# Fitting a minibinder to peptide deformylase

The starting design is a 70-residue minibinder with three helices. It lies against peptide deformylase from Pseudomonadota and tucks its C-terminal tail into a pocket on the enzyme.

Target: MAIREILTVPDPILKEVSQPVDQVDDDLRELMDDMLQTMYAADGIGLAAIQVGVPKRVIVMDLAGSDEEAKPRYFVNPVLSDPSDTLKPYEEGCLSVPTVYDEIERPDRIHIQYLDYDGNECEEIAEGMFAVCIQHEMDHLEGVLFIDYLSRLKRQRAVQKVKKVEKSKDRDAA

Starting binder: MSREEIERLLAGARERFEKTLGLLIAAAEDDPIEVTPEDIREAEERFRRKVSEAFSSGDYESLKYLFRNI

Co-folded model of the target and the binder:
């Protein structure tokens, strides 16, 4: 189990479309374990494999609060369907776009099919924060960042802000 | 939800906001052209607004995720 580097904009790997996996085997579970620990260390609630440089259709998530019992979730080869007509705004943030938060409108309800940590087929309806998070993470698997929904000016500002923040972190650490 | 639980959620949200603010302040001190005092002010205003919305609506669960990354 290891902490992996989280890639940030403008890393071009974040734009790649992730590929489905053939099965949930021990190697994939090791990746998912690493992803979950990486997510926790960064205080995130969701993470897609592409954000650690692995273009596979794998998502980890934990919606529990920091002082609540952990409830890790794993989604392999997830497929969304039947989005609601009702959109709800939510102010999103992303581990790959640190310090940037902005309002995104998404369907407030959507269906999901996936394989879990053990490779079992699962299907459920996502609502609330789960719906927000799973749609955000699914976009990562398509090479889409939440800032891609913003105006070109806002997106460009977001990328420049992240580059500067990351550069300043590197200088302070040196 | 108890007052103590709400206070814990707010404290967590404030801690996360302050971490983000610290990163923005450091970047602005290094190069205020790309990260400006306005970026810092906008982050402060966003925190204040989201906290106010949570208290006025009674949706305190939203504080659990404020300034967390999804």
């Amino acid at each position: 189990m290891a902490i992996r580097e989280i890639l940030t904009v403008p890393d071009p790997i974040l734009k790649e479309v992730s590929q489905p996996v053939d099965q949930v085997d021990d190697d994939l579970r090791e990746l998912m374990d690493d992803m979950l620990q990486t997510m926790y260390a960064a205080d995130g609630i969701g993470l897609a494999a592409i954000q650690v440089g692995v273009p596979k259709r794998v998502i980890v998530m934990d919606l529990a609060g920091s002082d609540e019992e952990a409830k890790p979730r794993y989604f392999v080869n997830p497929v969304l369907s039947d989005p609601s007509d009702t959109l709800k705004p939510y102010e999103e943030g992303c581990l790959s776009v640190p310090t940037v938060y902005d309002e995104i409108e998404r369907p407030d309800r959507i269906h999901i099919q996936y394989l879990d940590y053990d490779g079992n087929e699962c299907e459920e309806i996502a609502e609330g924060m789960f719906a927000v998070c799973i749609q955000h993470e699914m976009d990562h698997l398509e090479g889409v960042l939440f800032i891609d929904y913003l105006s070109r000016l806002k997106r460009q500002r977001a990328v420049q802000k992240v580059k500067k923040v990351e550069k300043s972190k590197d200088r302070d650490a040196a | 939800m108890s007052r103590e639980e709400i206070e814990r959620l707010l404290a967590g949200a404030r801690e996360r906001f302050e971490k983000t603010l610290g990163l923005l302040i450091a970047a602005a001190e290094d190069d205020p052209i790309e990260v400006t005092p306005e970026d810092i002010r906008e982050a402060e205003e966003r925190f204040r607004r989201k906290v106010s919305e949570a208290f006025s609506s009674g949706d305190y669960e939203s504080l659990k995720y404020l300034f967390r990354n999804i």

Binder helix 1 and the following loop run along target T99 and the lysine-rich helix around target K164. Helix 2 presents R46 and R49 to target E91, and Y65 on helix 3 rests against target I45, L63 and M129. The tail ends in I70, beside target C133 and H136.

All structures and binding effects here come from computation, and none is an experimental result. Each design adds swaps to the template, meaning the best design so far.

## The tail pocket and helix 1

With K50Q/K64S/I70M applied, predicted binding is about maintained. M70 reaches target M129 and V132 and adds a backbone hydrogen bond with target L95, while S64 gives up the salt bridge to target E68. Q50 leans on target E91. Gains and losses may cancel, and the template stays.

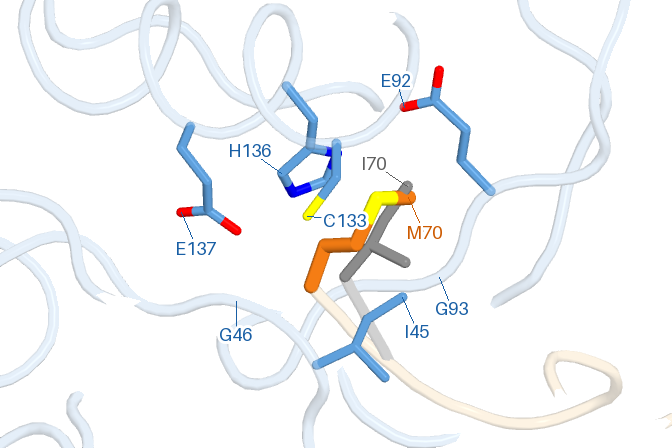
I70M beside target I45, C133 and H136, with the old side chain gray, the new one orange and target residues blue. The close-ups each come from a single predicted structure, whose polar contacts are dashed; the text goes by what most predictions agree on, which may be fewer bonds.

The design carrying R8M/A27M/I70V is predicted to underperform the template by a wide margin. The smaller V70 no longer touches target I45 or E92, and M8 cannot keep the salt bridge to target D67. M27 still meets target K164 and V165, but neighboring binder L23 and L24 lose contacts. An underfilled pocket is one of several plausible causes.

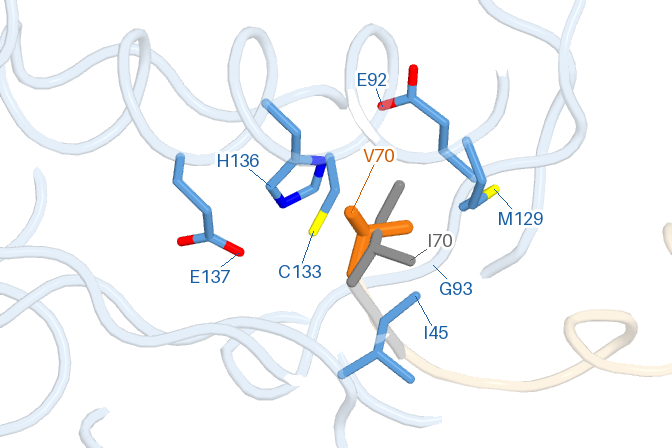
I70V among target I45, E92, C133 and H136.

Given L23A, the model expects essentially unaltered binding. Leucine on helix 1 rests against target T99 and K169, whereas alanine only grazes target T99 and V165. The leucine seems dispensable, although a new salt bridge from binder D31 to target K164 may compensate. The swap is not kept.

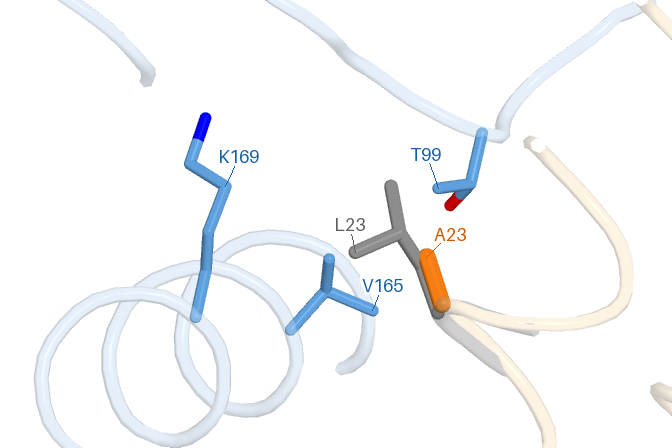
L23A near target T99, V165 and K169.

## Helices 1 and 2 and the base of the tail

For L24N/K50L/R68P, the computed call is far worse. R68 pairs with target D43 and hydrogen-bonds to the backbone of target G44 and A64. Proline does neither and sits against target Y90 and Y101, possibly distorting the tail. N24 trades nonpolar packing for a hydrogen bond to target T99, and L50 touches target E91, so the blame cannot be pinned on one swap.

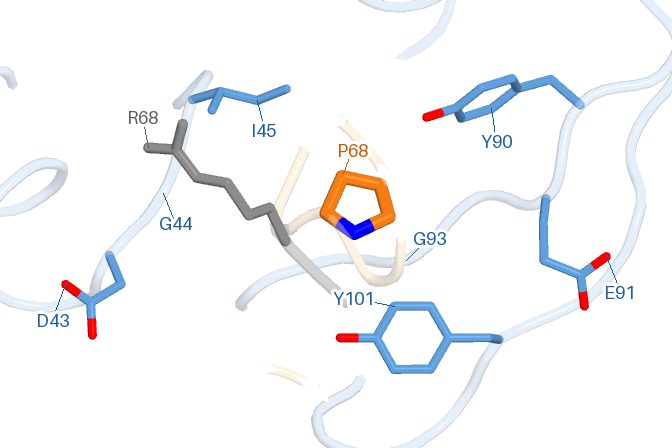
R68P with target D43, G44, Y90 and Y101.

With R49P/K50H/R68Y, the binder's modelled hold loosens sharply. The model cannot place this design reliably, so its new contacts are unknown. It lacks the arginines that pair with target E91 and D43, and a proline inside helix 2 could disrupt the fold.

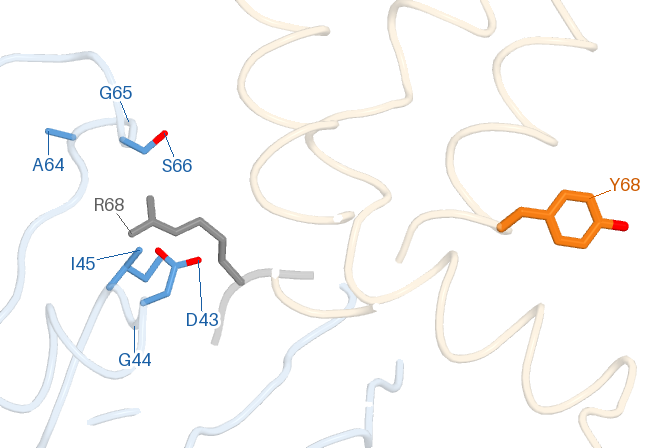
R68Y laid onto the template's pose, near target D43, G44 and A64.

With L24Y applied, predicted binding is reduced. Leucine fits against target T99 and K161. Tyrosine hydrogen-bonds to the backbone of target T99 and exchanges target K161 for V165. Binder V35 also loses target K161, and binder K50 replaces R49 as the partner of target E91. The ring may be bulky enough to shift the surrounding interface.

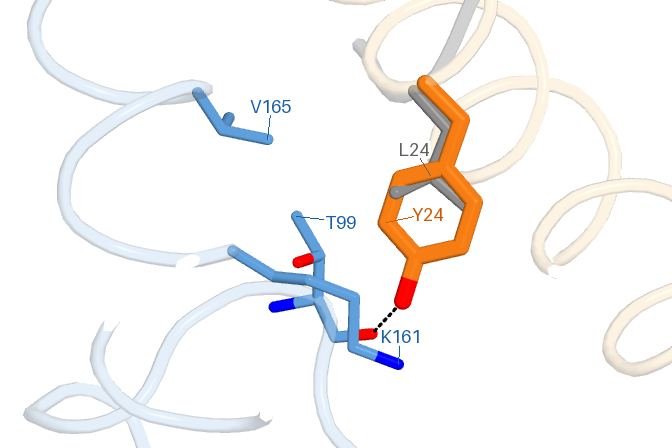
L24Y between target T99, K161 and V165.

The design carrying R46Y/R49E/Y65D falls far below the template in predicted binding, and no dependable bound arrangement emerges. The old contacts suggest why: both arginines facing target E91 are gone, one replaced by a repelling charge, and aspartate is a poor match for the nonpolar target patch of I45, L63 and M129.

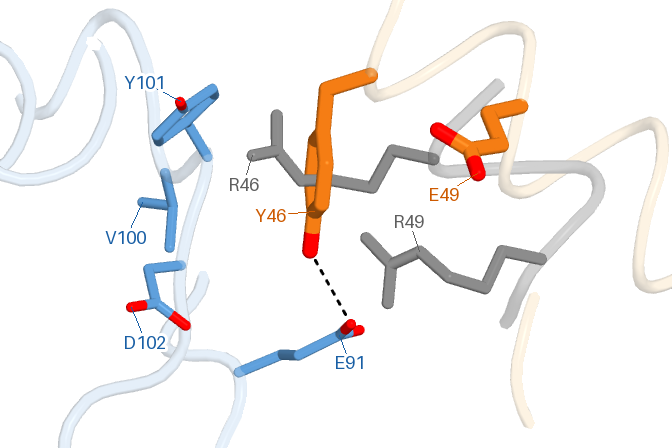
R46Y and R49E near target E91, Y101 and D102.

## The loop after helix 1

Given E34D, the model expects improved binding, and this design becomes the template. The shorter acid stays against target K164, loses a backbone hydrogen bond to target R157 and picks up target Q160. It may seat the loop better against this basic helix, though the contacts alone do not clearly explain the gain.

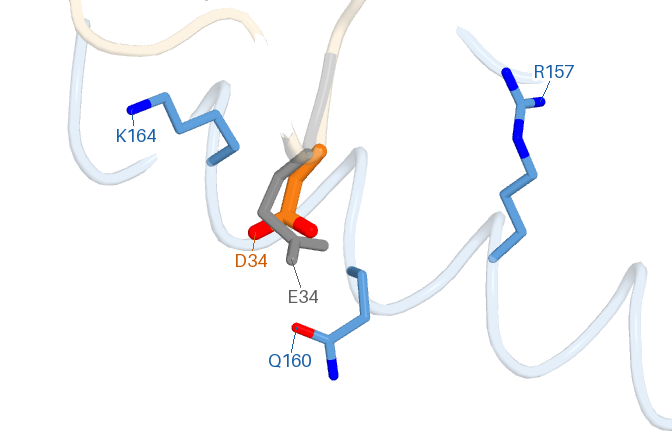
E34D beside target R157, Q160 and K164.

## Around target D43 and Y101

For R68M, the computed call is no real difference, so arginine stays. Methionine keeps the contact with target I45 but drops all of arginine's polar bonds. Binder K19 takes over the salt bridge to target D43, which may cushion the loss.

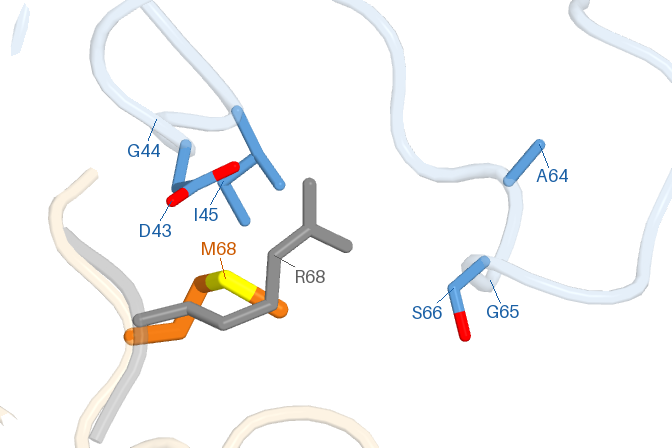
R68M near target D43, G44, I45 and A64.

With T20F/T36D/F67W, the predicted hold loosens greatly. F20 extends from target T99 to Y101, W67 spans target Y101 and E91, and position 36 still only brushes target R157. Binder L23, L24 and D34 each lose a contact, so two larger rings around target Y101 may be prying helix 1 away.

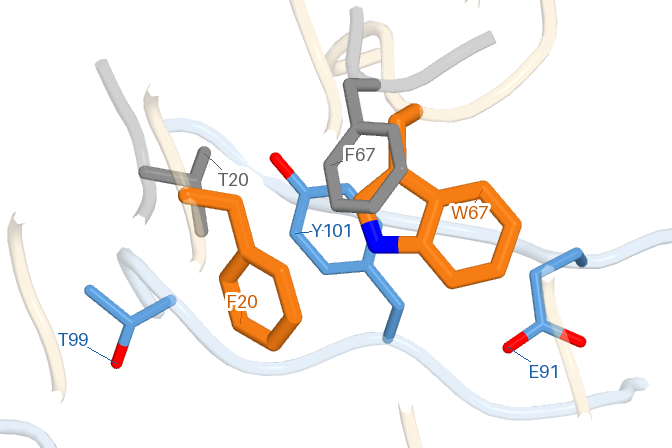
T20F and F67W around target E91, T99 and Y101.

With L24V/D31K/R68Y applied, binding is expected to be greatly reduced. V24 keeps leucine's partners. Y68 lies against target D43 and I45 without arginine's polar bonds, a loss that methionine tolerates. K31 finds no lasting partner, where aspartate grazed target K164. Repulsion from that lysine, tyrosine's bulk or valine's weaker helix preference could each contribute.

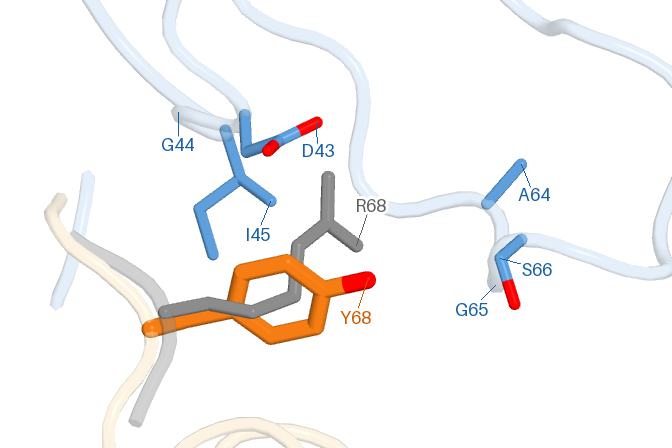
R68Y beside target D43, I45 and A64.

## The tail tip and the lysine-rich face

The design carrying E29R/N69D/I70M is predicted to outperform the template, and all three swaps carry forward. M70 adds contact with target V132 and a backbone hydrogen bond with target L95. D69 loses a hydrogen bond to target C94 but now nestles against target Y101, while R29 has no steady partner. The tail is the likelier source of the gain, although no swap is tested alone.

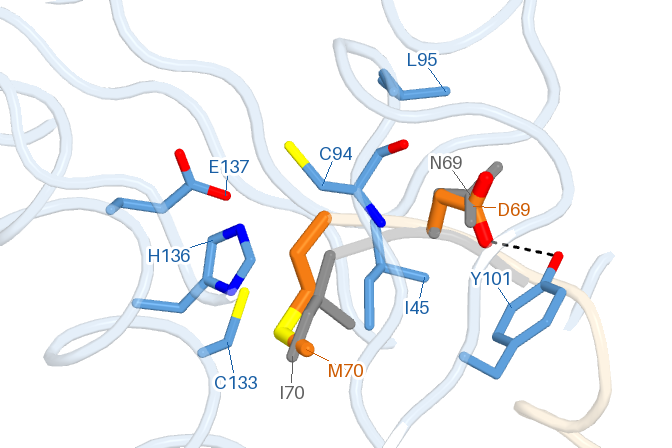
I70M and N69D among target I45, L95, Y101 and H136.

Given D31A/I33E/A43H, the model expects improved binding, making this the template. A31 touches target K164 in place of a backbone hydrogen bond, and binder D34 now forms a salt bridge with that lysine. Positions 33 and 43 make no steady contact before or after, so any contribution from them is presumably indirect, through loop shape or overall charge.

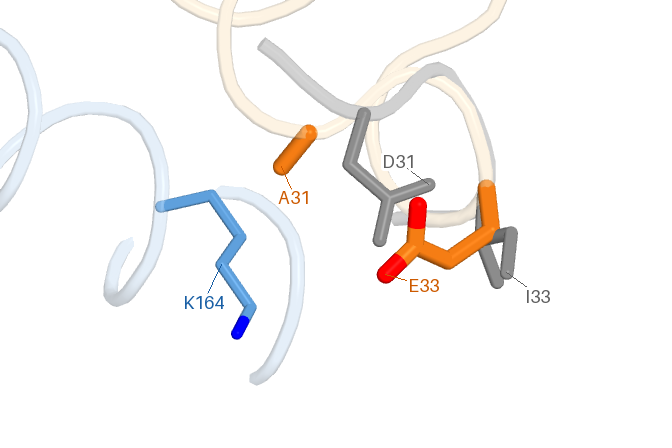
D31A and I33E near target K164.

## Target E91 and the pocket beside it

For R49F, the computed call is about the same, and the template stays. Phenylalanine gives up the salt bridge to target E91 and finds no other partner. Binder R46 still pairs with that glutamate and K50 moves against it, which probably makes R49 expendable.

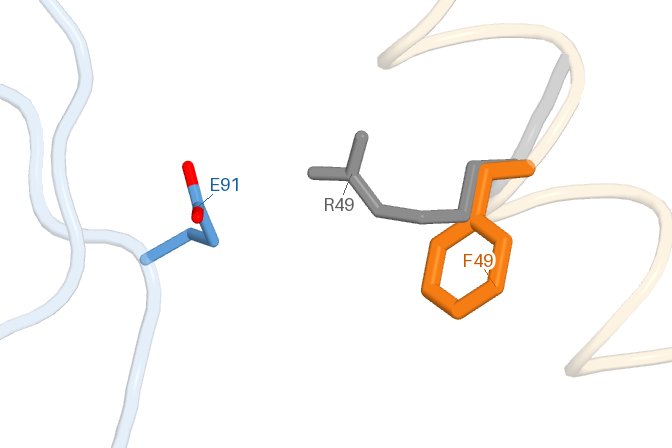
R49F near target E91.

With D34E/R46G/Y65K, the modelled hold loosens drastically. E34 lacks the salt bridge to target K164. G46 abandons target E91 and Y101, and glycine may also destabilize helix 2. K65 keeps target M129 but leaves target I45 and L63 for Y90, while binder R68 loses its hydrogen bonds to the target backbone. Several sites suffer together, so their shares are unclear.

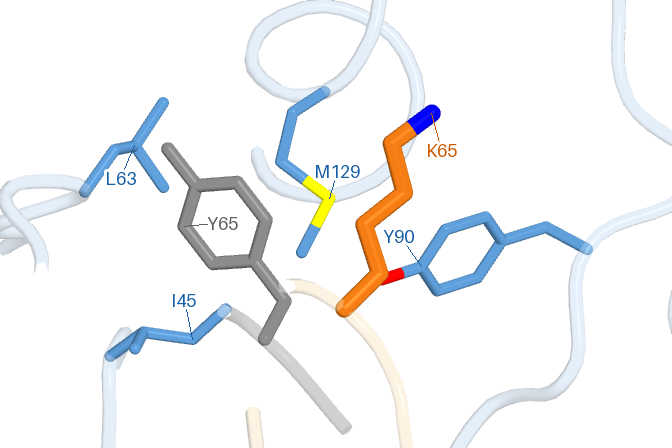
Y65K among target I45, L63, Y90 and M129.

With T20P/D69N/M70I applied, predicted binding is reduced. Restoring the starting tail costs position 69 its contacts with target Y101, and position 70 those with target V132 and L95. That fits a preference for the newer tail, but P20, though still touching target T99, could also kink helix 1.

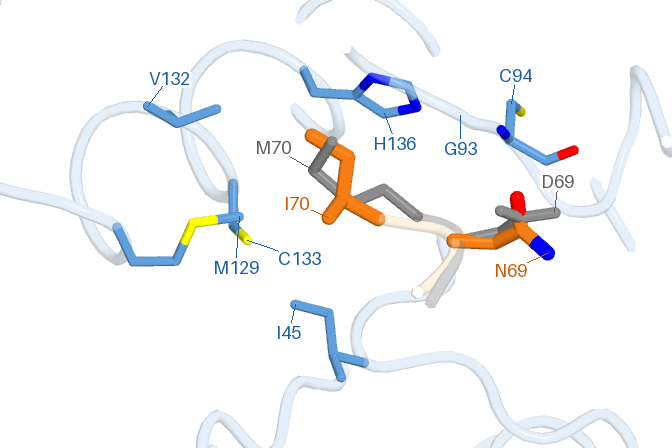
M70I and D69N with target I45, C94, V132 and H136.

## The interface as a whole

The best design carries E29R/D31A/I33E/E34D/A43H/N69D/I70M and is predicted to bind far better than the start.

Final binder: MSREEIERLLAGARERFEKTLGLLIAAARDAPEDVTPEDIREHEERFRRKVSEAFSSGDYESLKYLFRDM

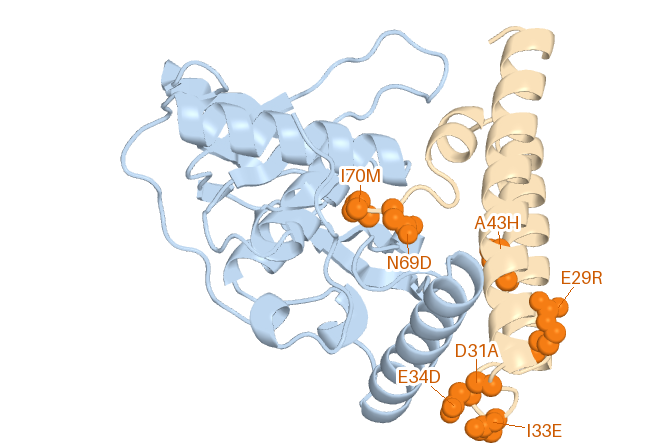
The final complex, with the target pale blue, the binder pale orange and side chains that differ from the start as orange spheres.

The predictions favor a tail that pairs its backbone with target I45 and G93, with aspartate at binder position 69 and a long, flexible nonpolar residue such as methionine at 70. They also favor keeping aromatic Y65 on the target's nonpolar patch and R46 between target E91 and Y101, though all of these preferences rest on combined swaps. Single swaps support aspartate over glutamate at binder position 34, facing target K164, and leucine over tyrosine at 24. Binder L23, R49 and R68 each tolerate the one replacement tried alone.

The designs with weaker predicted binding suggest what to avoid: proline or glycine in the helices, proline in the tail, a smaller residue at binder position 70, charge at 65, lysine in the loop facing the target's basic helix, and larger rings crowded around target Y101.